# Shaping a nanobody against the helices of FliS

An aspartate sits beside a patch of isoleucines and aromatic rings on the helices of FliS, a flagellar secretion chaperone from Eubacteriales. Two glutamates add further negative charge to this site.

The target sequence: MALKNPYAKYANERVTTASPAELTLMLYEGAIKFCNIAKLDIEKGELGDAMGNVQKARKIIVELQSTLDFQYPVAKDFDIIYNYIFQLMVTANREHTVEAVDAILVELRELRDAWKQVMKAAKNPT

The starting nanobody: QVQLVESGGGLVQAGGSLRLSCAASGSLSGPLKMGWYRQAPGKQRELVAAIKYDGSTNYADSVKGRFTLSRDNAKNTVYLQMNSLKPEDTAVYYCNVYKLGNYWGQGTQVTVSS

A model of the two together, with the target as the first chain:
């Protein structure tokens, strides 16, 4: 059974014209956005909203993890990093601190940047 | 943006000890593997010691029992304690960090004289 795009309702027009690689990049950017909003929620003392936004980011990462193709050795690296991010999200939901959410953002930005390099290499094969 | 800062290399007599250190800084967090490689003149770069994210270690057979790899997670630093050094340990030692790609230090010379 093919997996549904969990974010069609957030970026439908871009999704319909995006390649699979571009869709993945958009998902990383969406997770980053939700975590940035969660930081603002914490600063305002709105911890329920913060937990909700971290959960939205978590759902994105769960979907990305479910689509990993383990025929490629690098998929194991992504899987390890996604599991680490889940642990950071547990910490953020327990501690309710900007610092804990920042730890998640560091990992998400590294994933996004690594994916941009994958996309760049695919556009310019030799 | 990963920056690797190596220190601790130098000249030492056979049987002596050196301690190499490598601090990873910049935007990298939670590397999957950190360790040391070495390259002697005219030879291929070879693994010396590595530590993975789960704490497991791997040593080259030629250094087992003499070299000890350790990690200070608070400082994001890995150390290589080199004991009972031999002239054949003479090489440029490179710090290596892996996370979705390899990052290398500039290398530090270790010279073991008889």
């Amino acid at each position: 059974m093919a997996l549904k795009n969990p974010y069609a309702k957030y970026a439908n027009e871009r999704v319909t014209t995006a390649s699979p690689a571009e869709l993945t990049l958009m998902l990383y950017e969406g997770a980053i956005k939700f975590c940035n909003i969660a930081k603002l929620d914490i600063e305002k003392g709105e911890l329920g909203d913060a937990m909700g936004n971290v959960q939205k980011a978590r759902k994105i990462i769960v979907e990305l993890q479910s689509t990993l193709d383990f025929q490629y050795p690098v998929a194991k690296d992504f899987d390890i990093i996604y599991n680490y991010i889940f642990q950071l999200m547990v910490t953020a939901n327990r501690e309710h601190t900007v610092e804990a959410v920042d730890a998640i953002l560091v990992e998400l930005r590294e994933l996004r940047d690594a994916w941009k390099q994958v996309m760049k290499a695919a556009k310019n094969p030799t | 943006q990963v920056q690797l800062v190596e220190s601790g290399g130098g000249l030492v007599q056979a049987g002596g000890s050196l301690r190499l250190s490598c601090a990873a800084s910049g935007s990298l967090s939670g590397p999957l593997k950190m360790g040391w490689y070495r390259q002697a003149p005219g030879k291929q770069r070879e693994l010396v010691a590595a530590i993975k994210y789960d704490g497991s270690t791997n040593y080259a057979d030629s250094v087992k029992g003499r070299f000890t790899l350790s990690r200070d997670n608070a400082k994001n630093t890995v150390y290589l304690q080199m004991n009972s050094l031999k002239p054949e340990d003479t090489a440029v030692y490179y710090c290596n960090v892996y996370k979705l790609g390899n990052y290398w230090g500039q290398g530090t010379q270790v010279t073991v004289s008889s």

All structures and outcomes here are computed rather than measured, with each effect obtained by comparing scores of predicted interfaces. Numbering is sequential along each chain, and every substitution is in the binder.

At the start, the binder's CDR1 loop places Leu32 on the hydrophobic patch, while its Ser29 makes a backbone hydrogen bond with target Glu110. In CDR2, Tyr53 rests on target Ile80. In CDR3, Tyr98 hydrogen-bonds to target Asp77, Lys99 pairs with target Glu107 and Glu110, and Leu100 lies against target Phe78, Ile81 and Ala114.

## CDR1 and the Ile80 patch

What comes of changing leucine 32 to lysine, when the leucine touches target Asp77, Ile80 and Ile81?

The substitution is predicted to strengthen binding greatly, and this mutant becomes the current lead. Lys32 holds no steady contact, but binder Pro31 now rests on target Ile80 and Tyr84, and binder Tyr53 hydrogen-bonds to target Asp77. The gain probably comes from these neighbors settling differently.

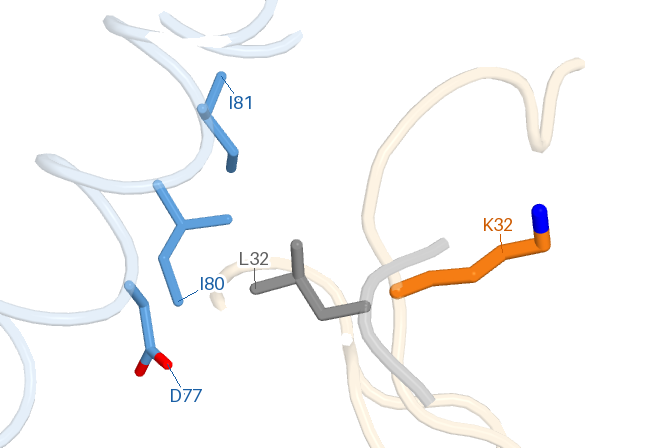
Leucine 32 to lysine near target Asp77, Ile80 and Ile81, with the old side chain gray, the new one orange and target residues blue. The close-ups each come from a single predicted structure, whose polar contacts are dashed; the description keeps to bonds found in a majority of the models.

Binder Ser29 now hydrogen-bonds to target Glu107, while Gly30 grazes target Tyr84 and Glu107. How do serine 29 to alanine and glycine 30 to leucine fare together?

The mutant is far inferior by the score. It has no reliable pose, so contacts cannot explain why, though losing a hydroxyl and crowding the loop could both contribute.

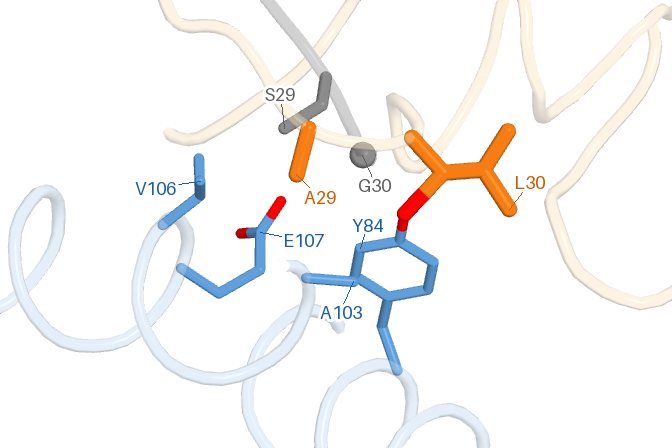
Serine 29 to alanine and glycine 30 to leucine, near target Tyr84 and Glu107.

What about leucine 28 to lysine with serine 29 to lysine? The leucine brushes target Glu110, and the serine bonds to target Glu107.

This pair is computed to be strongly unfavorable, and the binder cannot be placed with confidence. Nearby acids apparently do not guarantee that added lysines will find useful partners.

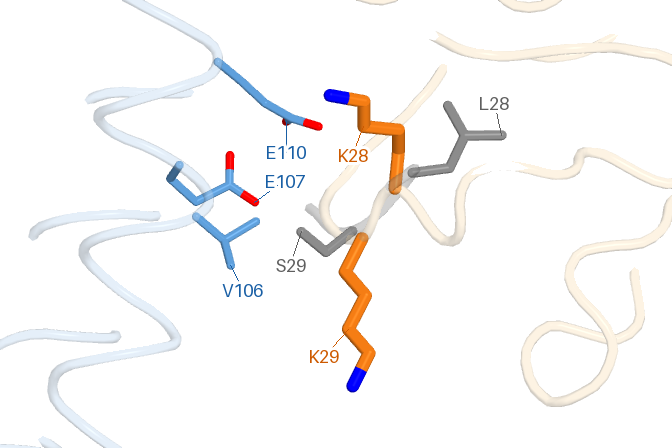
Lysines replacing Leu28 and Ser29, overlaid on the earlier pose near target Val106, Glu107 and Glu110.

## The hydrophobic center and Asp77

How does the lead respond to serine 29 to glycine, proline 31 to arginine and leucine 100 to lysine? On the target, the serine bonds to Glu107, the proline meets Ile80 and Tyr84, and the leucine contacts Asp77, Phe78, Ile81 and Ala114.

Predicted binding weakens sharply, and no dependable pose emerges. Putting charges where two nonpolar side chains sat is a plausible cause, since charged groups are costly to remove from water.

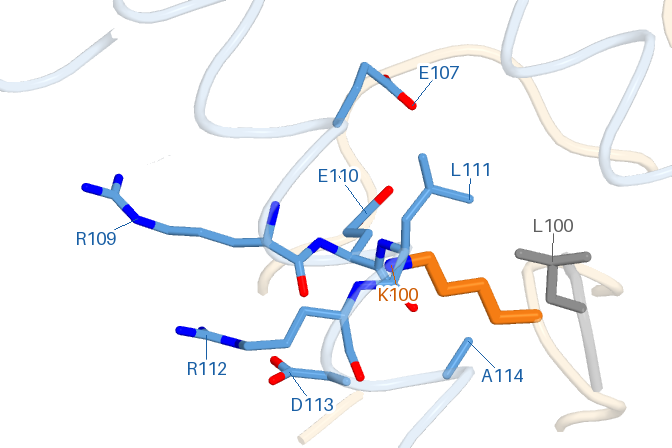
Leucine 100 to lysine, overlaid on the earlier pose near target Glu110, Leu111 and Ala114.

Binder Ser27 lightly touches target Val106 and Glu110, Gly30 skims target Tyr84 and Glu107, and Tyr53 engages target Asp77 and Ile80. What follows from serine 27 to alanine, glycine 30 to arginine and tyrosine 53 to glutamate?

By the score, the mutant is far inferior. Its placement is uncertain, but repulsion between the new glutamate and target Asp77 may play a part.

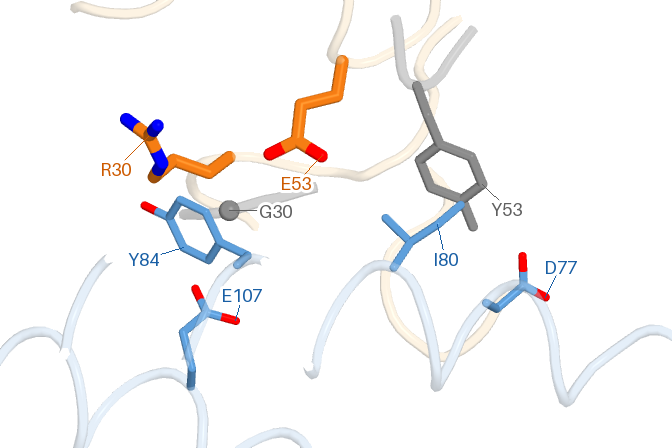
Tyrosine 53 to glutamate and glycine 30 to arginine, overlaid on the earlier pose near target Asp77 and Tyr84.

What is the effect of tyrosine 53 to arginine, tyrosine 98 to tryptophan and leucine 100 to arginine? Both tyrosines hydrogen-bond to target Asp77, and the leucine occupies the hydrophobic center.

Together they are predicted to diminish binding greatly. No trustworthy structure is available, though replacing both hydroxyls and the central leucine probably removes too much support.

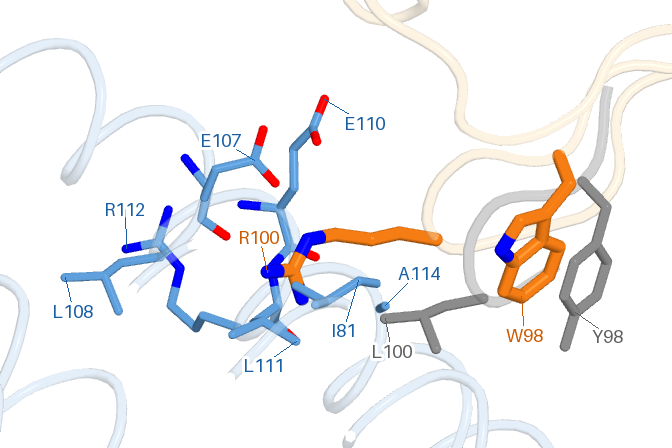
Leucine 100 to arginine and tyrosine 98 to tryptophan, overlaid on the earlier pose near target Ile81, Leu111 and Ala114.

## The Gln117 edge

Neither Met34 nor Gly101 of the binder touches the target steadily. What do methionine 34 to leucine and glycine 101 to valine do?

They are predicted to boost binding, and both enter the current lead. Val101 rests against target Gln117, which also gains a hydrogen bond from binder Tyr103. Binder Lys32 forms a salt bridge with target Glu110, while Ser29 loses its bond to target Glu107. The valine's added surface probably helps, although its effect is not separated from that of Leu34.

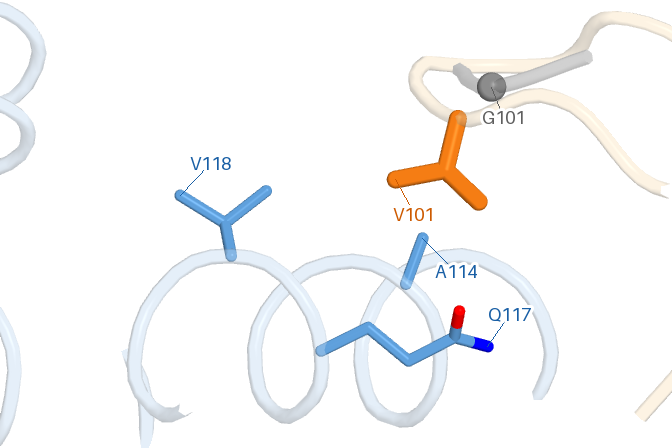
Glycine 101 to valine beside target Ala114, Gln117 and Val118.

How does tyrosine 53 to threonine combine with tyrosine 103 to leucine? The first tyrosine contacts target Asp77 and Ile80, and the second bonds to target Gln117.

The combination is computed to be highly unfavorable. Thr53 scarcely reaches target Ile80, and Leu103 has no stable partner, suggesting that the shorter side chains cannot span the same gaps.

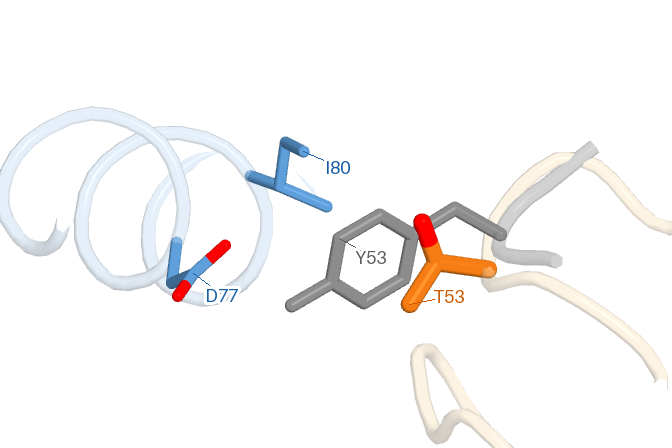
Tyrosine 53 to threonine beside target Asp77 and Ile80.

## CDR1 between Tyr84 and the glutamates

Binder Pro31 now lies on target Ile80, Ile81 and Tyr84, and Lys32 pairs with target Glu110. What happens with proline 31 to aspartate and lysine 32 to arginine?

Binding is predicted to weaken substantially. Arg32 bridges to both target glutamates, but Asp31 brings its negative charge close to target Glu107, and binder Tyr103 loses its hydrogen bond. Repulsion and the missing proline ring may outweigh the extra salt bridge.

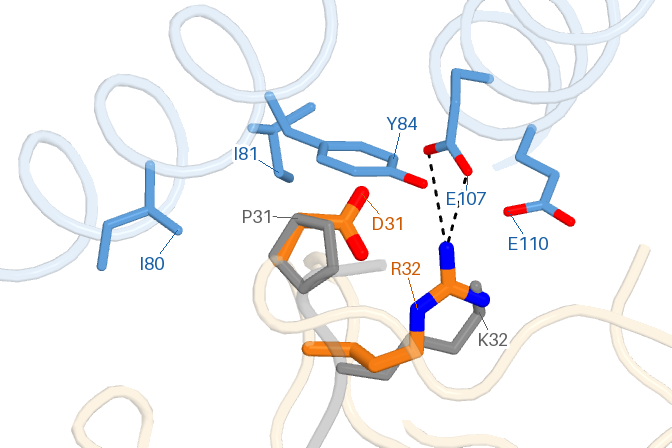
Proline 31 to aspartate and lysine 32 to arginine, near target Tyr84, Glu107 and Glu110.

What does glycine 30 to valine do alone, where the glycine only grazes target Tyr84?

It is far inferior by the score. Val30 gains contact with that ring, but binder Pro31 leaves target Ile81 and Tyr84, and binder Lys32 loses its salt bridge. Glycine's small size or backbone freedom seems to let the proline sit closely.

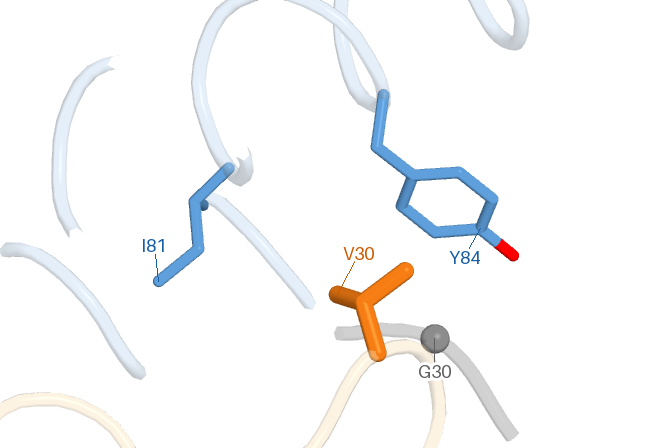
Glycine 30 to valine beside target Ile81 and Tyr84.

What results from lysine 32 to leucine, lysine 52 to asparagine and tyrosine 103 to leucine? Lys32 pairs with target Glu110, Lys52 has no steady partner, and Tyr103 bonds to target Gln117.

This mutant is superior by the score and becomes the current lead. None of the new side chains holds a steady contact, but binder Ser29 regains its bond to target Glu107, and Val101 extends to target Ala114. The benefit looks indirect and cannot be assigned to one substitution.

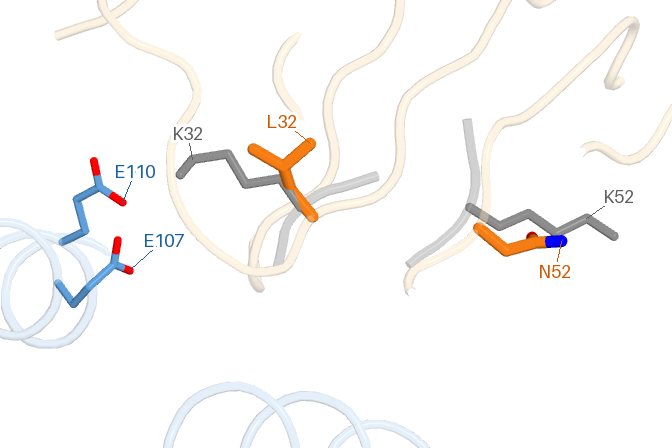
Lysine 32 to leucine and lysine 52 to asparagine, shown with target Glu107 and Glu110.

In this lead, Gly30 lightly touches target Tyr84 and Glu107. How does glycine 30 to tryptophan compare?

It is predicted to diminish binding severely, leaving no credible pose. As with valine, the loop probably cannot accept a side chain here without rearranging.

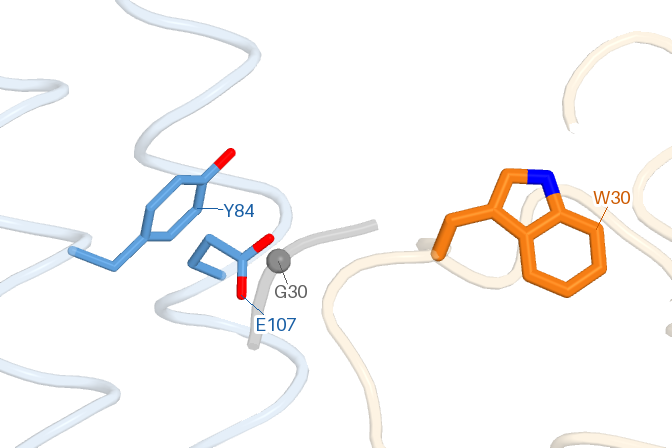
Glycine 30 to tryptophan, overlaid on the earlier pose near target Tyr84 and Glu107.

## The surface around Phe78 and Ile81

What about serine 29 to methionine with leucine 100 to glycine? The serine bonds to target Glu107, and the leucine contacts target Asp77, Phe78, Ile81 and Ala114.

The computed effect is very unfavorable, and the binder's position is unresolved. Glycine would presumably leave the hydrophobic center unfilled, while methionine lacks serine's hydrogen-bond donor.

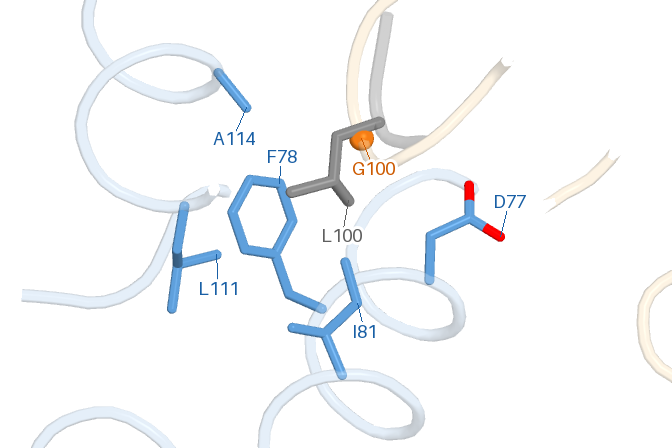
Leucine 100 to glycine beside target Phe78, Ile81 and Ala114.

How do glycine 30 to asparagine, tyrosine 53 to arginine and leucine 100 to isoleucine perform? The glycine skims target Tyr84 and Glu107, the tyrosine engages target Asp77 and Ile80, and the leucine fills the center.

The score places this mutant far below the lead. Ile100 keeps the leucine's partners, and Asn30 hydrogen-bonds to target Tyr84. However, binder Pro31 loses its packing and Arg53 makes no bond to target Asp77, which are the likelier causes.

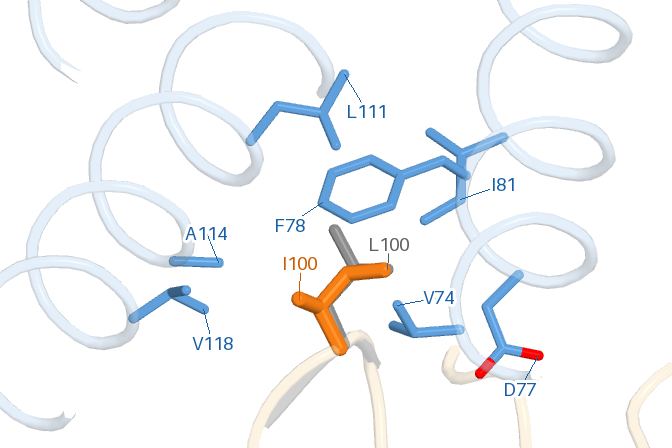
Leucine 100 to isoleucine among target Val74, Phe78, Ile81 and Ala114.

With the same contacts at binder Gly30 and Tyr53, what do glycine 30 to alanine and tyrosine 53 to phenylalanine bring?

They are predicted to weaken binding. Both new residues touch target Tyr84, and binder Leu32 takes over target Ile80 and Ile81 as Pro31 withdraws. Phenylalanine lacks the hydroxyl that bonded to target Asp77, so either that loss or the loop rearrangement could be responsible.

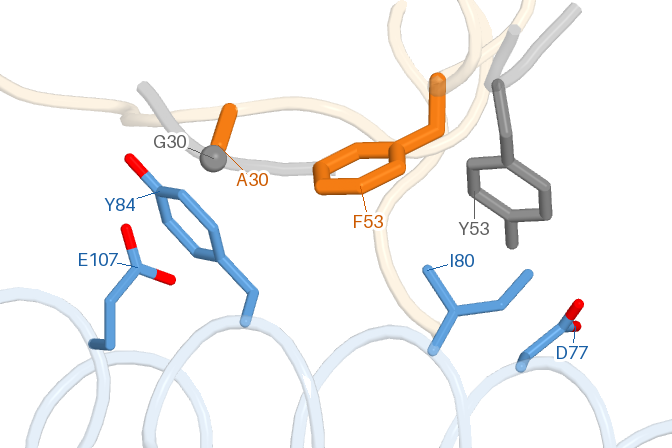
Tyrosine 53 to phenylalanine and glycine 30 to alanine, near target Asp77, Ile80 and Tyr84.

Binder Tyr98 hydrogen-bonds to target Asp77, and Leu100 sits against target Phe78 and Ile81. What comes of tyrosine 98 to isoleucine with leucine 100 to phenylalanine?

The pair is computed to be strongly unfavorable. Without a reliable pose the cause remains open, but isoleucine cannot supply the hydrogen bond, and a rigid ring may fit the center poorly.

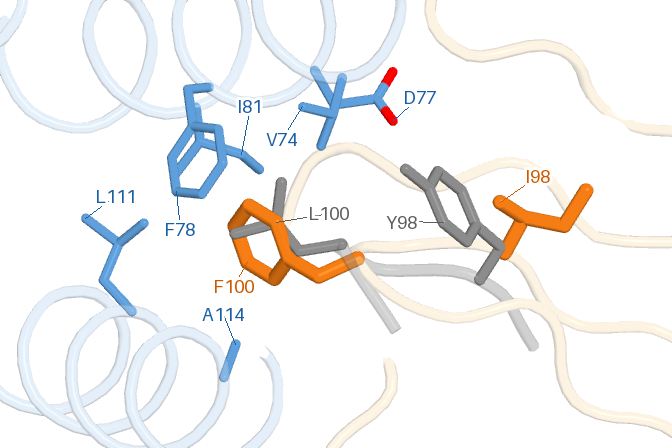
Leucine 100 to phenylalanine and tyrosine 98 to isoleucine, near target Asp77, Phe78 and Ile81.

What happens with tyrosine 53 to glutamine and valine 101 to isoleucine? The tyrosine engages target Asp77 and Ile80, while the valine meets target Ala114 and Gln117.

Predicted binding diminishes greatly. Gln53 only brushes target Asp77, and Ile101 keeps target Gln117 but loses Ala114. Thinner contact at both positions may account for the decline.

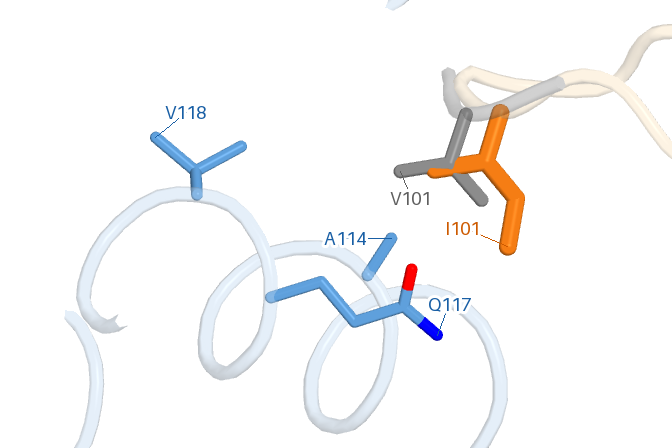
Valine 101 to isoleucine beside target Ala114, Gln117 and Val118.

How do proline 31 to tryptophan, tyrosine 53 to valine and leucine 100 to tryptophan fare? Between them, the old residues cover target Asp77, Phe78, Ile80, Ile81, Tyr84 and Ala114.

The mutant is far inferior by the score. The pose shifts, and Trp100 reaches additional target residues, Tyr7, Tyr10 and Leu111. Yet Trp31 finds no steady partner, and binder positions 29 and 53 lose their hydrogen bonds. The extra bulk may disturb the surrounding fit.

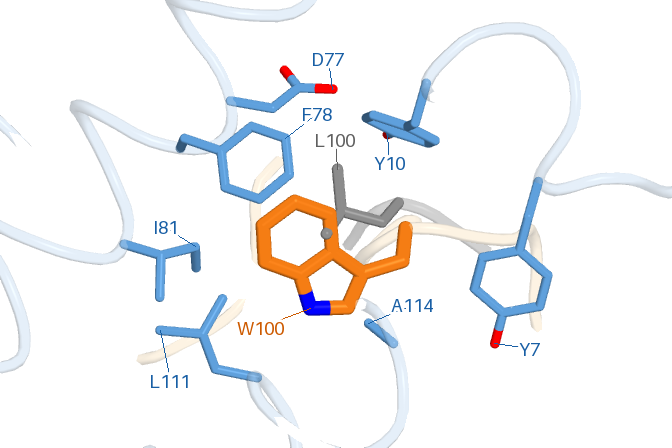
Leucine 100 to tryptophan near target Tyr7, Tyr10, Phe78 and Leu111, with the old binder overlaid on the new pose.

## The whole interface

The best design carries methionine 34 to leucine, lysine 52 to asparagine, glycine 101 to valine and tyrosine 103 to leucine, with position 32 back at its original leucine. It is far superior to the start by the score, and its interface is confidently predicted.

Its sequence: QVQLVESGGGLVQAGGSLRLSCAASGSLSGPLKLGWYRQAPGKQRELVAAINYDGSTNYADSVKGRFTLSRDNAKNTVYLQMNSLKPEDTAVYYCNVYKLVNLWGQGTQVTVSS

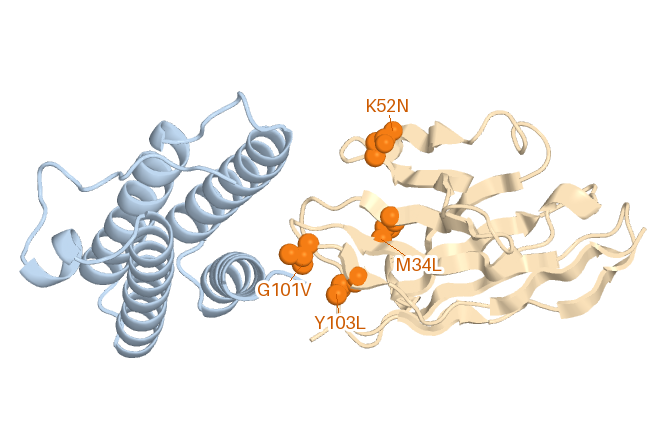
The final complex, with the target pale blue, the binder pale orange and side chains that differ from the start as orange spheres.

The predictions favor a binder that covers the hydrophobic patch with compact nonpolar side chains: Leu100 against target Phe78, Ile81 and Ala114, Pro31 against target Ile80, Ile81 and Tyr84, and Val101 against target Ala114 and Gln117. Around these, they favor partners for the acids. Binder Tyr53 and Tyr98 donate hydrogen bonds to target Asp77, Ser29 bonds to target Glu107, and Lys99, which is never varied, pairs with target Glu107 and Glu110.

The clearest thing to avoid is a side chain at binder position 30, where both single substitutions are computed to be very costly. Evidence from combined substitutions also argues against charges or large rings at binder positions 31 and 100, and against replacing Tyr53 or Tyr98. A new contact tends to be favored only when the proline packing and the tyrosine hydrogen bonds survive it.